# Shaping a minibinder against a nuclear transport factor 2 family protein

The starting design was a helical minibinder of 94 residues, resting its third and fourth helices against a nuclear transport factor 2 family protein from Nocardiaceae. All structures and binding outcomes here were computed, not measured.

Target sequence: MIGGDDWSEVQHLQAQFGRALDTGDFEALREIFTADVEYTSGGSTKSGIDALVASFIGRASAPRTTRHLPGPPVVVAHTGDAIDTVLTCVAWAAHSEPVAQAAEVYMVADFHDTYRRTPEGWRISARRIVPVLRNAALAPRPVGAPT

Starting binder: MEELYEKLKKFYEENQDLLDEKLKKYAKNNGLKLDEDGEIELDDYDDLYNVFDDIIMKLGDSPEDMVELYKLIYKLFDENYDKILEKLIEIVKE

In silico complex, binder last:
């Protein structure tokens, strides 16, 4: 079991992640992840925070409303300098502005995360996303995508 | 930006062996299967354009260029969709 202060930081980072995506404040991710983060989904890895932030900015679309609801993390291993967790995140989406009339679950995914201690506190240094449920029709529709 | 898109196209055209390798990993990681018509319904699987992440990271000289390249990769994918789909079908048949 990790200490209570570390637990509070881990939970706050996950909440901040959800808020960053849901408000489109993608620069906030720089306070959540390490500069050298490895972010893996679908067999592809984005290496480094600049690539990660760029990917969210480039993929963003409007109108679209999301809410990312991370569950409590399960700590699977820890040292003084690293924490490994798994949590399930549920994301709702709709291709409309709020208040969205017909929001649906877009994705349920397990996040396999590694946190690293830094001078500014804990940051996520690796994330591997394992989808459990997906509705691809609710994925972002970025600028330049076919209509 | 047309210069960035031309760089992206050139890299794509000149690095087909790398693309083939990434498509094989994508097919394996997603458990791609042919439907009853011998085709693949890509909407059932992870977003395919993510296989181009390494291209963006190699070509992006700045965060701003990376943002634009992430937008442009949809265009590249659409222009080459039939060829990419054919490669995936052949990979699954193996």
């Amino acid at each position: 079991m990790i200490g209570g202060d570390d637990w509070s930081e881990v939970q706050h980072l996950q909440a901040q992640f959800g808020r960053a995506l849901d408000t489109g404040d993608f620069e906030a991710l720089r306070e959540i992840f390490t500069a050298d983060v490895e972010y893996t989904s679908g067999g592809s890895t984005k290496s480094g925070i600049d690539a990660l932030v760029a990917s969210f900015i480039g993929r963003a679309s409007a109108p679209r409303t999301t809410r990312h609801l991370p569950g409590p993390p399960v700590v699977v291993a820890h040292t003084g300098d690293a924490i490994d967790t798994v949590l399930t995140c549920v994301a709702w989406a709709a291709h409309s502005e709020p208040v969205a009339q017909a929001a649906e679950v877009y994705m349920v995914a397990d996040f396999h995360d590694t946190y690293r201690r830094t001078p500014e506190g804990w940051r996520i240094s690796a994330r591997r996303i394992v989808p459990v449920l997906r509705n691809a029709a609710l994925a972002p529709r970025p600028v330049g995508a076919p209509t | 930006m047309e210069e960035l898109y031309e760089k992206l196209k050139k890299f794509y055209e000149e690095n087909q062996d790398l693309l083939d390798e990434k498509l094989k990993k994508y097919a394996k990681n997603n458990g791609l299967k042919l439907d009853e018509d011998g085709e693949i319904e890509l909407d059932d699987y992870d977003d395919l354009y993510n296989v181009f992440d390494d291209i963006i990271m190699k070509l992006g000289d700045s965060p701003e260029d990376m943002v634009e390249l992430y937008k442009l990769i949809y265009k590249l994918f659409d222009e080459n969709y039939d060829k990419i789909l054919e490669k995936l079908i052949e990979i699954v048949k193996e």

Residues belong to the binder unless labelled as the target's. On helix 3, Asp46 and Asp53 formed salt bridges with target Arg134 and Lys46, respectively, and Asn50 made a backbone hydrogen bond to target Ser44, in a strand. Helix 4 laid Pro63, Met66, Val67 and Tyr70 along a target helix, while Tyr74 and Asp78 reached the target's C-terminal loop.

## The face against the target helix

Round 1 tested p.Val51Tyr/p.Met66Asp/p.Val67Phe/p.Tyr70His. Val51 had grazed target Ser44, and the other three had together covered target Lys46, Asp50, Ala51, Ala54, Ser55 and Ile57. Computed binding went down, so the starting design remained the current lead. No reliable pose emerged, though a carboxylate beside target Asp50 may have been unfavorable.

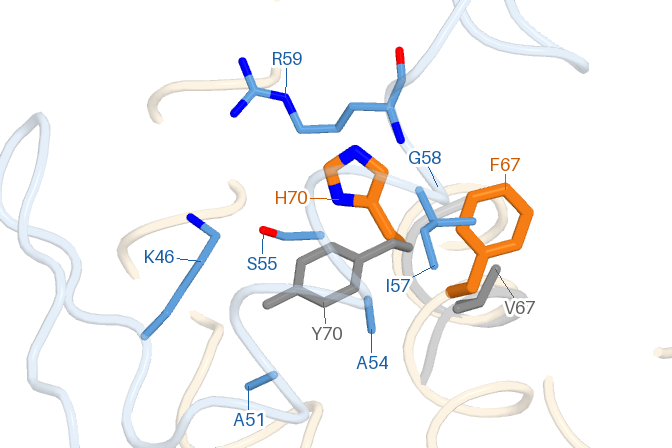
Replacements p.Tyr70His/p.Val67Phe overlaid on the earlier pose, with old side chains gray, new ones orange and target residues, including Ala54 and Ile57, blue. Each close-up shows one of several predicted models, with close polar atoms joined by dashes; the text goes by what most predictions agree on, which may be fewer bonds.

Round 2 introduced p.Leu18Tyr/p.Met57Gln/p.Pro63Tyr. Leu18 had no lasting target contact, Met57 lay against target Lys46, Ser47 and Ala51, and Pro63 met target Asp50. Predicted binding was improved, and this variant became the current lead. Gln57 hydrogen-bonded to the backbone of target Thr45 and Ser47. Tyr63 hydrogen-bonded to target Glu27 and covered target Asp50, Val53 and Ala54, while Tyr18 stayed off the interface. Elsewhere, Asp44 and Asp46 gained salt bridges to target Arg134 and Arg59, respectively. An amide can satisfy exposed backbone groups and a ring can shield small nonpolar side chains, so both plausibly helped.

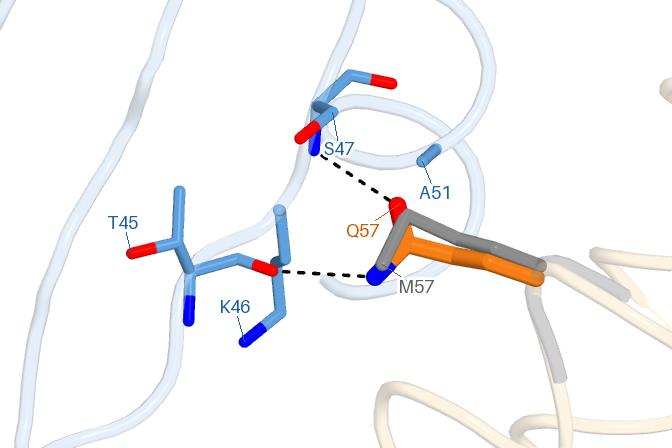
Replacement p.Met57Gln beside target Thr45, Lys46, Ser47 and Ala51.

Round 3 combined p.Asp47Phe/p.Tyr63Leu/p.Tyr70Phe/p.Lys75Gly. Asp47 had paired with target Arg134, Tyr63 had bonded to target Glu27, and Tyr70 had touched target Lys46, Ala54 and Ser55; Lys75 had no regular partner. Predicted affinity decreased sharply. Leu63 kept the packing without the hydrogen bond, Phe47 lost the salt bridge, and Phe70 exchanged target Lys46 for target Gly58. Nonpolar contact apparently could not replace the polar interactions, although glycine may also have loosened the helix.

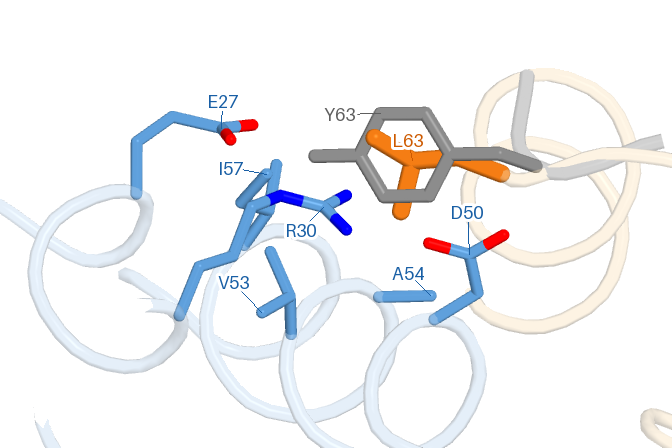
Replacement p.Tyr63Leu near target Glu27, Asp50 and Val53.

In round 4, p.Tyr45Phe/p.Gln57Arg/p.Tyr63Lys/p.Lys75Glu changed two residues without steady contacts, along with Gln57 and Tyr63, which bonded to the target strand and target Glu27. The variant greatly underperformed in silico and could not be placed reliably. Long cationic side chains may have been poor substitutes for the amide and ring.

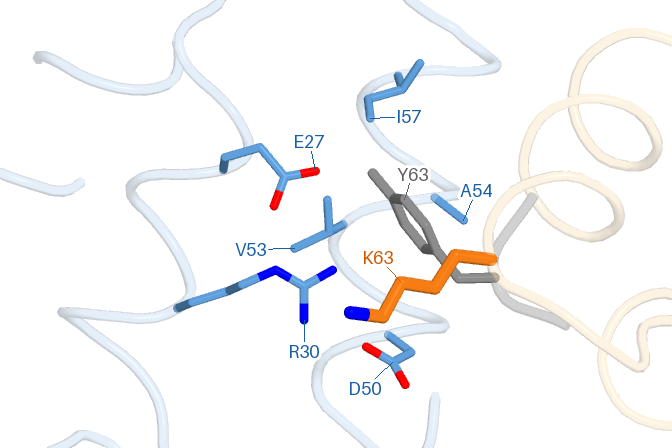
Replacement p.Tyr63Lys near target Glu27, Arg30 and Asp50.

## The target strand and C-terminal loop

Round 5 made p.Asn50Lys/p.Asp78Glu. Asn50 had its backbone hydrogen bond to target Ser44, while Asp78 no longer held a steady contact. Computed binding went up, and both replacements were carried forward. Lys50 lay against target Ser41 and hydrogen-bonded to it, and Glu78 touched target Gly144. Asp46 also regained its bridge to target Arg134, and Tyr49 met target Pro146. The longer reach of either new side chain could explain the gain.

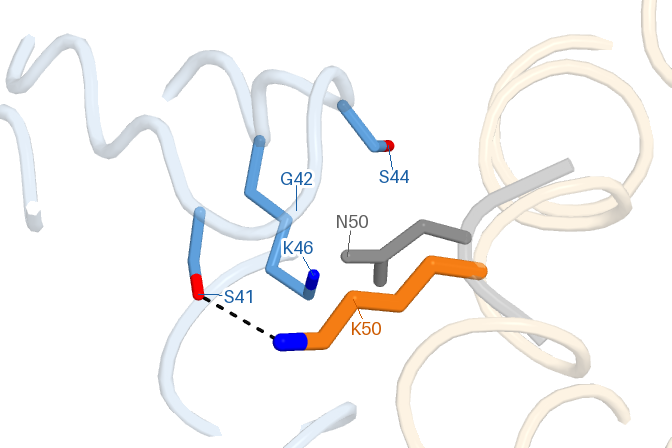
Replacement p.Asn50Lys beside target Ser41 and Ser44.

Round 6 tried p.Gln57Glu/p.Tyr74Phe. Gln57 had bonded to the target backbone, and Tyr74 had rested on target Arg59, Pro142, Gly144 and Ala145. Predicted binding was greatly reduced, with no dependable pose. Glutamate cannot donate hydrogen bonds as glutamine does, and phenylalanine lacks the hydroxyl; either difference might have mattered.

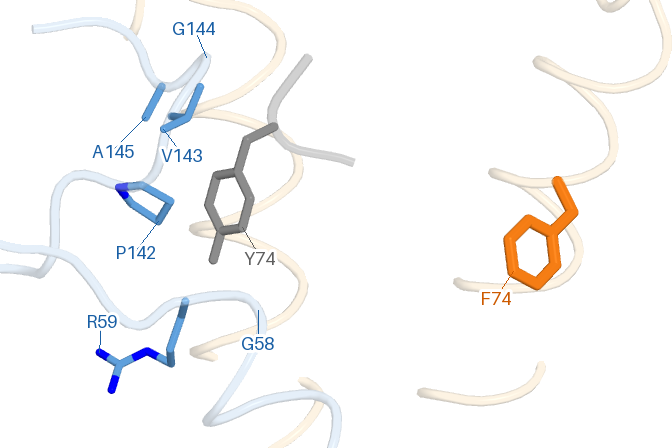
Replacement p.Tyr74Phe overlaid on the earlier pose, near target Arg59 and Pro142.

Round 7 brought p.Tyr49Ile/p.Tyr74His. Both tyrosines had leaned on the target loop, Tyr49 at target Ala145 and Pro146. The modelled interface deteriorated severely. The binder's placement was uncertain, but smaller side chains may have covered this proline-rich stretch less well.

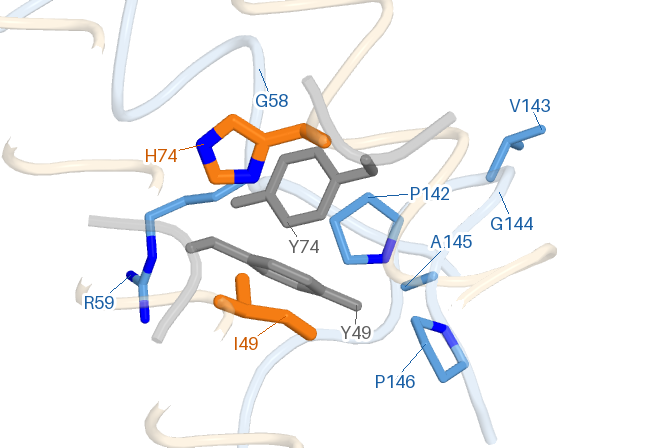
Replacements p.Tyr49Ile/p.Tyr74His overlaid on the earlier pose, near target Pro142 and Pro146.

Round 8 applied p.Gln57Ser/p.Met66Ala/p.Tyr70His/p.Tyr74Phe. Gln57 had held the target strand, Met66 and Tyr70 the target helix, and Tyr74 the loop. Computed binding went down steeply. Ser57 lost steady contact, Ala66 only brushed target Ala54, His70 left target Lys46, and Phe74 left target Gly144 and Ala145. Serine and alanine were probably too short to fill their sites.

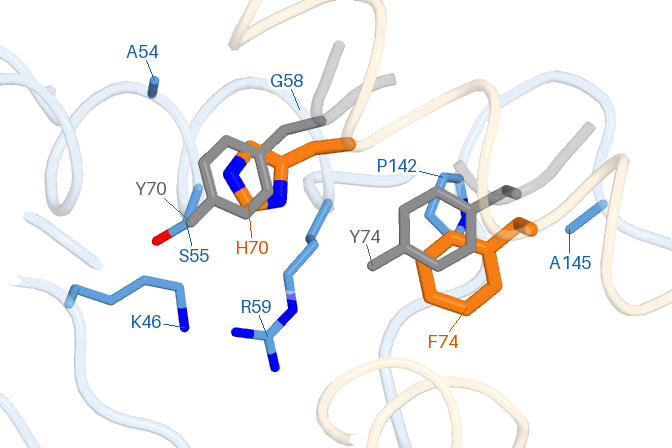
Replacements p.Tyr70His/p.Tyr74Phe near target Ala54, Arg59 and Pro142.

Round 9 paired p.Tyr74Ile/p.Glu78Tyr, at two loop-facing positions that had both touched target Gly144. A large decrease in predicted affinity followed. Without a trustworthy pose, it could only be inferred that a ring one turn along might not compensate for losing Tyr74.

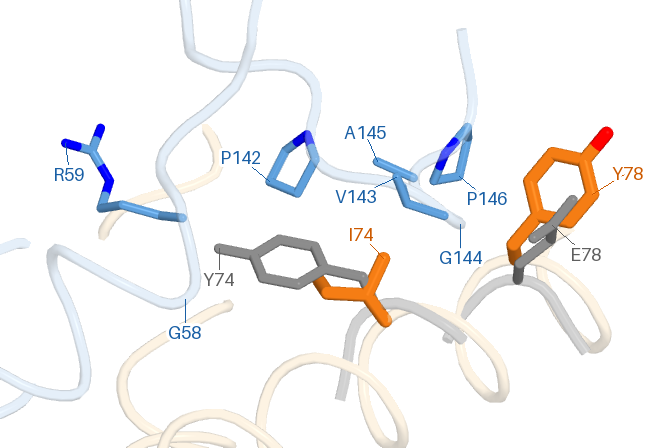
Replacements p.Tyr74Ile/p.Glu78Tyr overlaid on the earlier pose, near target Pro142 and Gly144.

Round 10 tested p.Lys50Asn/p.Tyr63Pro/p.Ile73Val/p.Phe77Leu. Lys50 and Tyr63 had bonded to target Ser41 and Glu27, respectively, Phe77 had touched target Pro146, and Ile73 had no steady partner. The variant underperformed in silico. Asn50 bonded to target Ser44 and Lys46 instead, Pro63 touched only target Asp50, and Leu77 and Tyr49 lost target Pro146. Thinner packing at both ends of helix 4 likely contributed.

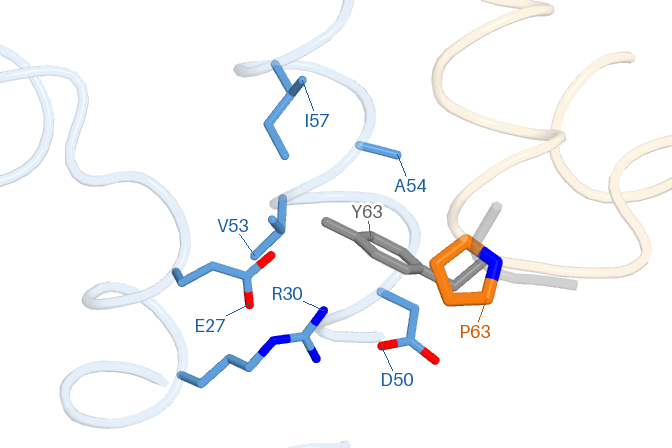
Replacement p.Tyr63Pro near target Glu27, Asp50 and Val53.

## Helix 3 and its charged partners

In round 11, p.Asp44Thr/p.Asp46Tyr/p.Asp47Lys altered an acidic cluster. Asp44 had bridged to target Arg134, Asp46 to target Arg59 and Arg134, and Asp47 had grazed the latter. Predicted binding was strongly reduced, and no convincing pose remained. Exchanging three negative charges for a positive one probably spoiled the match to the target arginines.

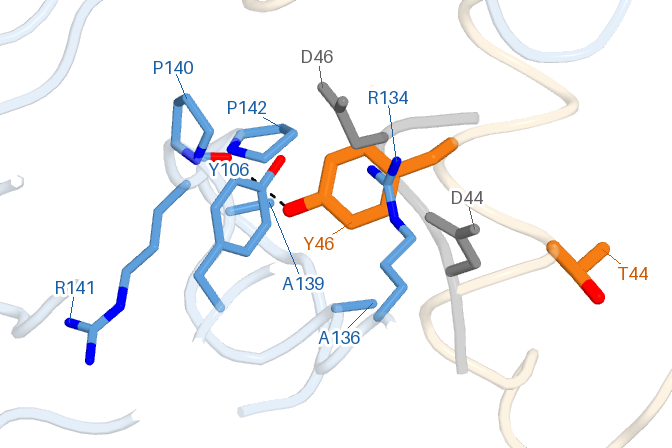
Replacements p.Asp44Thr/p.Asp46Tyr near target Arg134, Ala136 and Ala139.

Round 12 introduced p.Asp44Tyr/p.Asp46Glu/p.Tyr49Lys, changing both salt-bridging aspartates and the ring against target Ala145 and Pro146. Computed binding went far down, leaving the pose unresolved. Position 46 stayed acidic, but the patch as a whole became less negative, which may have weakened its attraction to the arginines.

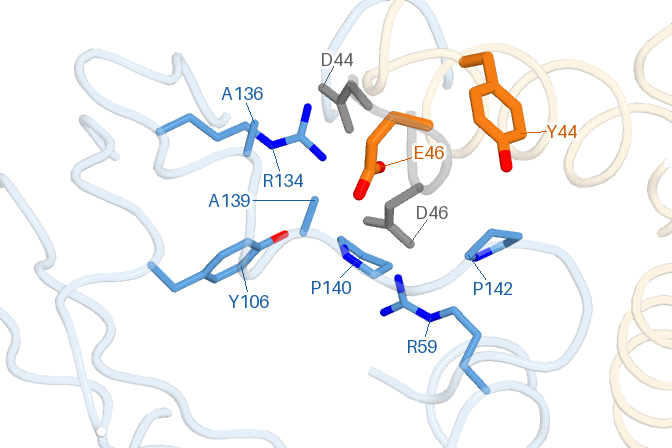
Replacements p.Asp44Tyr/p.Asp46Glu near target Arg59 and Arg134.

Round 13 made p.Lys50Met/p.Gln57Thr/p.Tyr70Asp. Lys50 had bonded to target Ser41, Gln57 to target Thr45 and Ser47, and Tyr70 had covered target Lys46, Ala54 and Ser55. The modelled interface deteriorated greatly. New contacts could not be assigned, but lost hydrogen bonds and a charge in place of a packed ring were plausible causes.

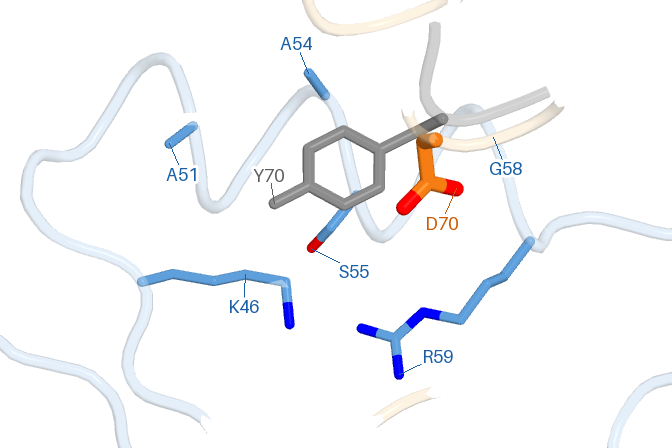
Replacement p.Tyr70Asp near target Lys46, Ala54 and Ser55.

Round 14 combined p.Asp35Thr/p.Ile40Val/p.Asp53Ser/p.Ile73Val. Only Asp53 had steady contacts, including a hydrogen bond to target Ser44 and a salt bridge to target Lys46. Predicted affinity increased, and all four replacements entered the current lead. Ser53 merely grazed target Lys46, and the other three remained off the interface. Asp47 and Val51 settled onto target Gly42 and Gly43, yet Asp46 lost its bridge to target Arg134, Tyr49 and Tyr74 lost some packing, and Lys50 approached the like-charged target Arg59. Helix 3 may have reseated, but the contacts did not clearly explain the gain.

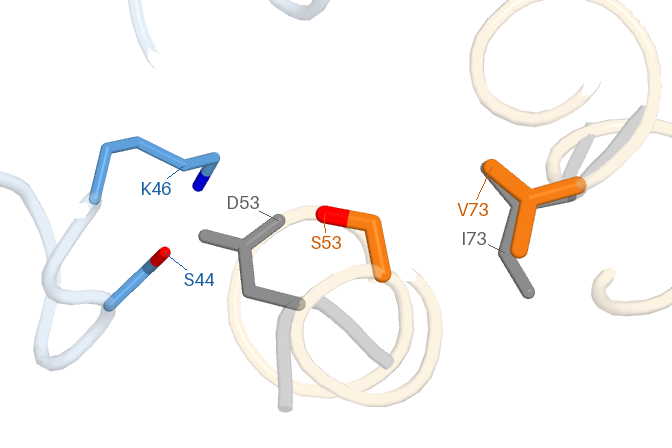
Replacements p.Asp53Ser/p.Ile73Val, shown with target Ser44 and Lys46.

## Around the target's glycine turn and neighboring helix

Round 15 tried p.Asp47Thr/p.Lys71Phe. Asp47 had touched target Gly42 and bridged to target Arg134, while Lys71 had skimmed target Ile57 and Gly58. The variant underperformed by a wide margin in silico and had no reliable pose. Losing another arginine partner was a possible cause, though the added ring could not be excluded.

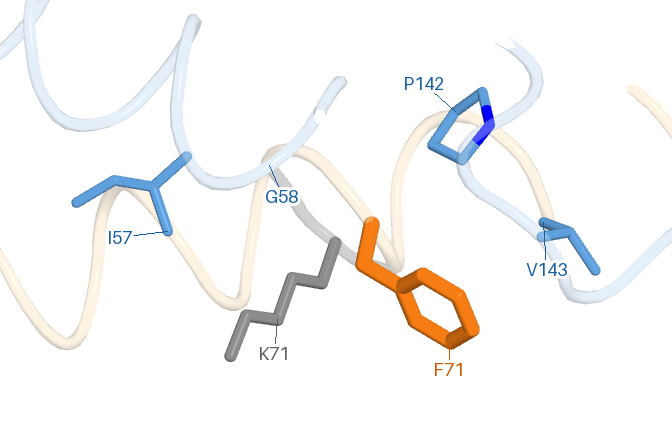
Replacement p.Lys71Phe overlaid on the earlier pose, near target Ile57 and Gly58.

Round 16 applied p.Asp44Gly/p.Lys50Ala/p.Asp54His. Asp44 had paired with target Arg134, Lys50 had bonded to target Ser41 and Ser44, and Asp54 had engaged target Ser44 and Lys46, as Asp53 once did. Predicted binding was much reduced. All three new residues made only glancing contacts, and Val51 left target Gly43. Asp46 recovered its bridge to target Arg134, apparently too little to offset the lost polar network.

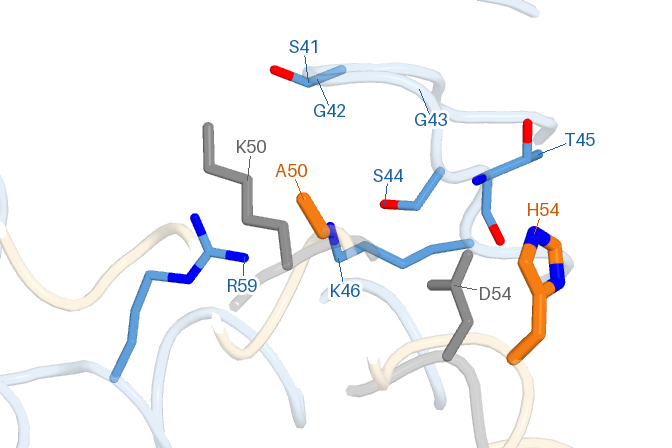
Replacements p.Lys50Ala/p.Asp54His beside target Ser41, Ser44 and Lys46.

Round 17 tested p.Gly60Ser/p.Tyr63Pro/p.Tyr70Ala. Gly60 had no steady partner, whereas both tyrosines had covered the target helix around its Ala54. Computed binding went down sharply. Ser60 gained no contact, Pro63 retained only target Asp50, and Ala70 scarcely reached target Ala54 and Gly58. Removing both rings probably left that helix poorly covered.

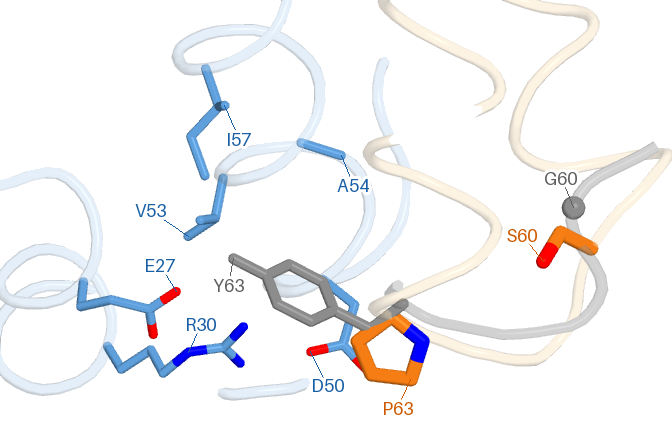
Replacements p.Gly60Ser/p.Tyr63Pro, shown with target Glu27, Asp50 and Ala54.

## The interface as a whole

The best design came from round 14 and carried p.Leu18Tyr/p.Asp35Thr/p.Ile40Val/p.Asn50Lys/p.Asp53Ser/p.Met57Gln/p.Pro63Tyr/p.Ile73Val/p.Asp78Glu. It far outperformed the starting design in silico, with a confidently predicted interface.

Final binder: MEELYEKLKKFYEENQDYLDEKLKKYAKNNGLKLTEDGEVELDDYDDLYKVFSDIIQKLGDSYEDMVELYKLVYKLFEENYDKILEKLIEIVKE

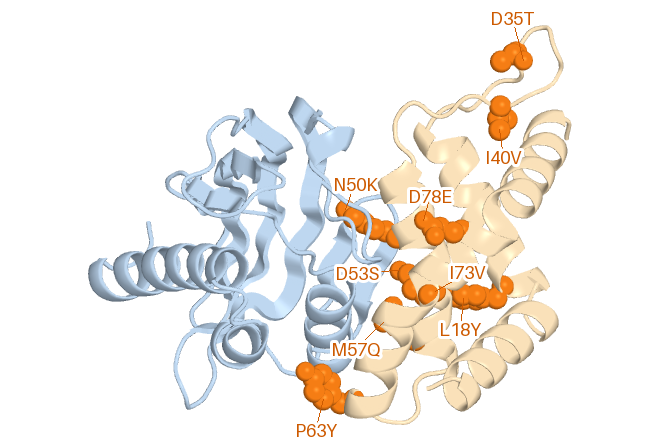
The final complex, with the target pale blue, the binder pale orange and side chains differing from the start as orange spheres.

Because replacements always came in groups, preferences at single positions remained inferences. The predictions favored aspartates at 44, 46 and 47, facing target Arg59 and Arg134. Along the target strands they favored polar side chains with enough reach: Lys50 for target Ser41, Asp54 for target Ser44 and Lys46, and Gln57 for the exposed backbone. Against the target helix they favored nonpolar Met66 and Val67 between Tyr63 and Tyr70, with Tyr63 also bonding to target Glu27. Tyr49 and Tyr74 supplied rings against target Pro142.

The predictions tolerated serine at 53, but disfavored combinations that made the acidic cluster less negative, replaced the amide at 57, or exchanged the interface tyrosines for smaller or charged residues.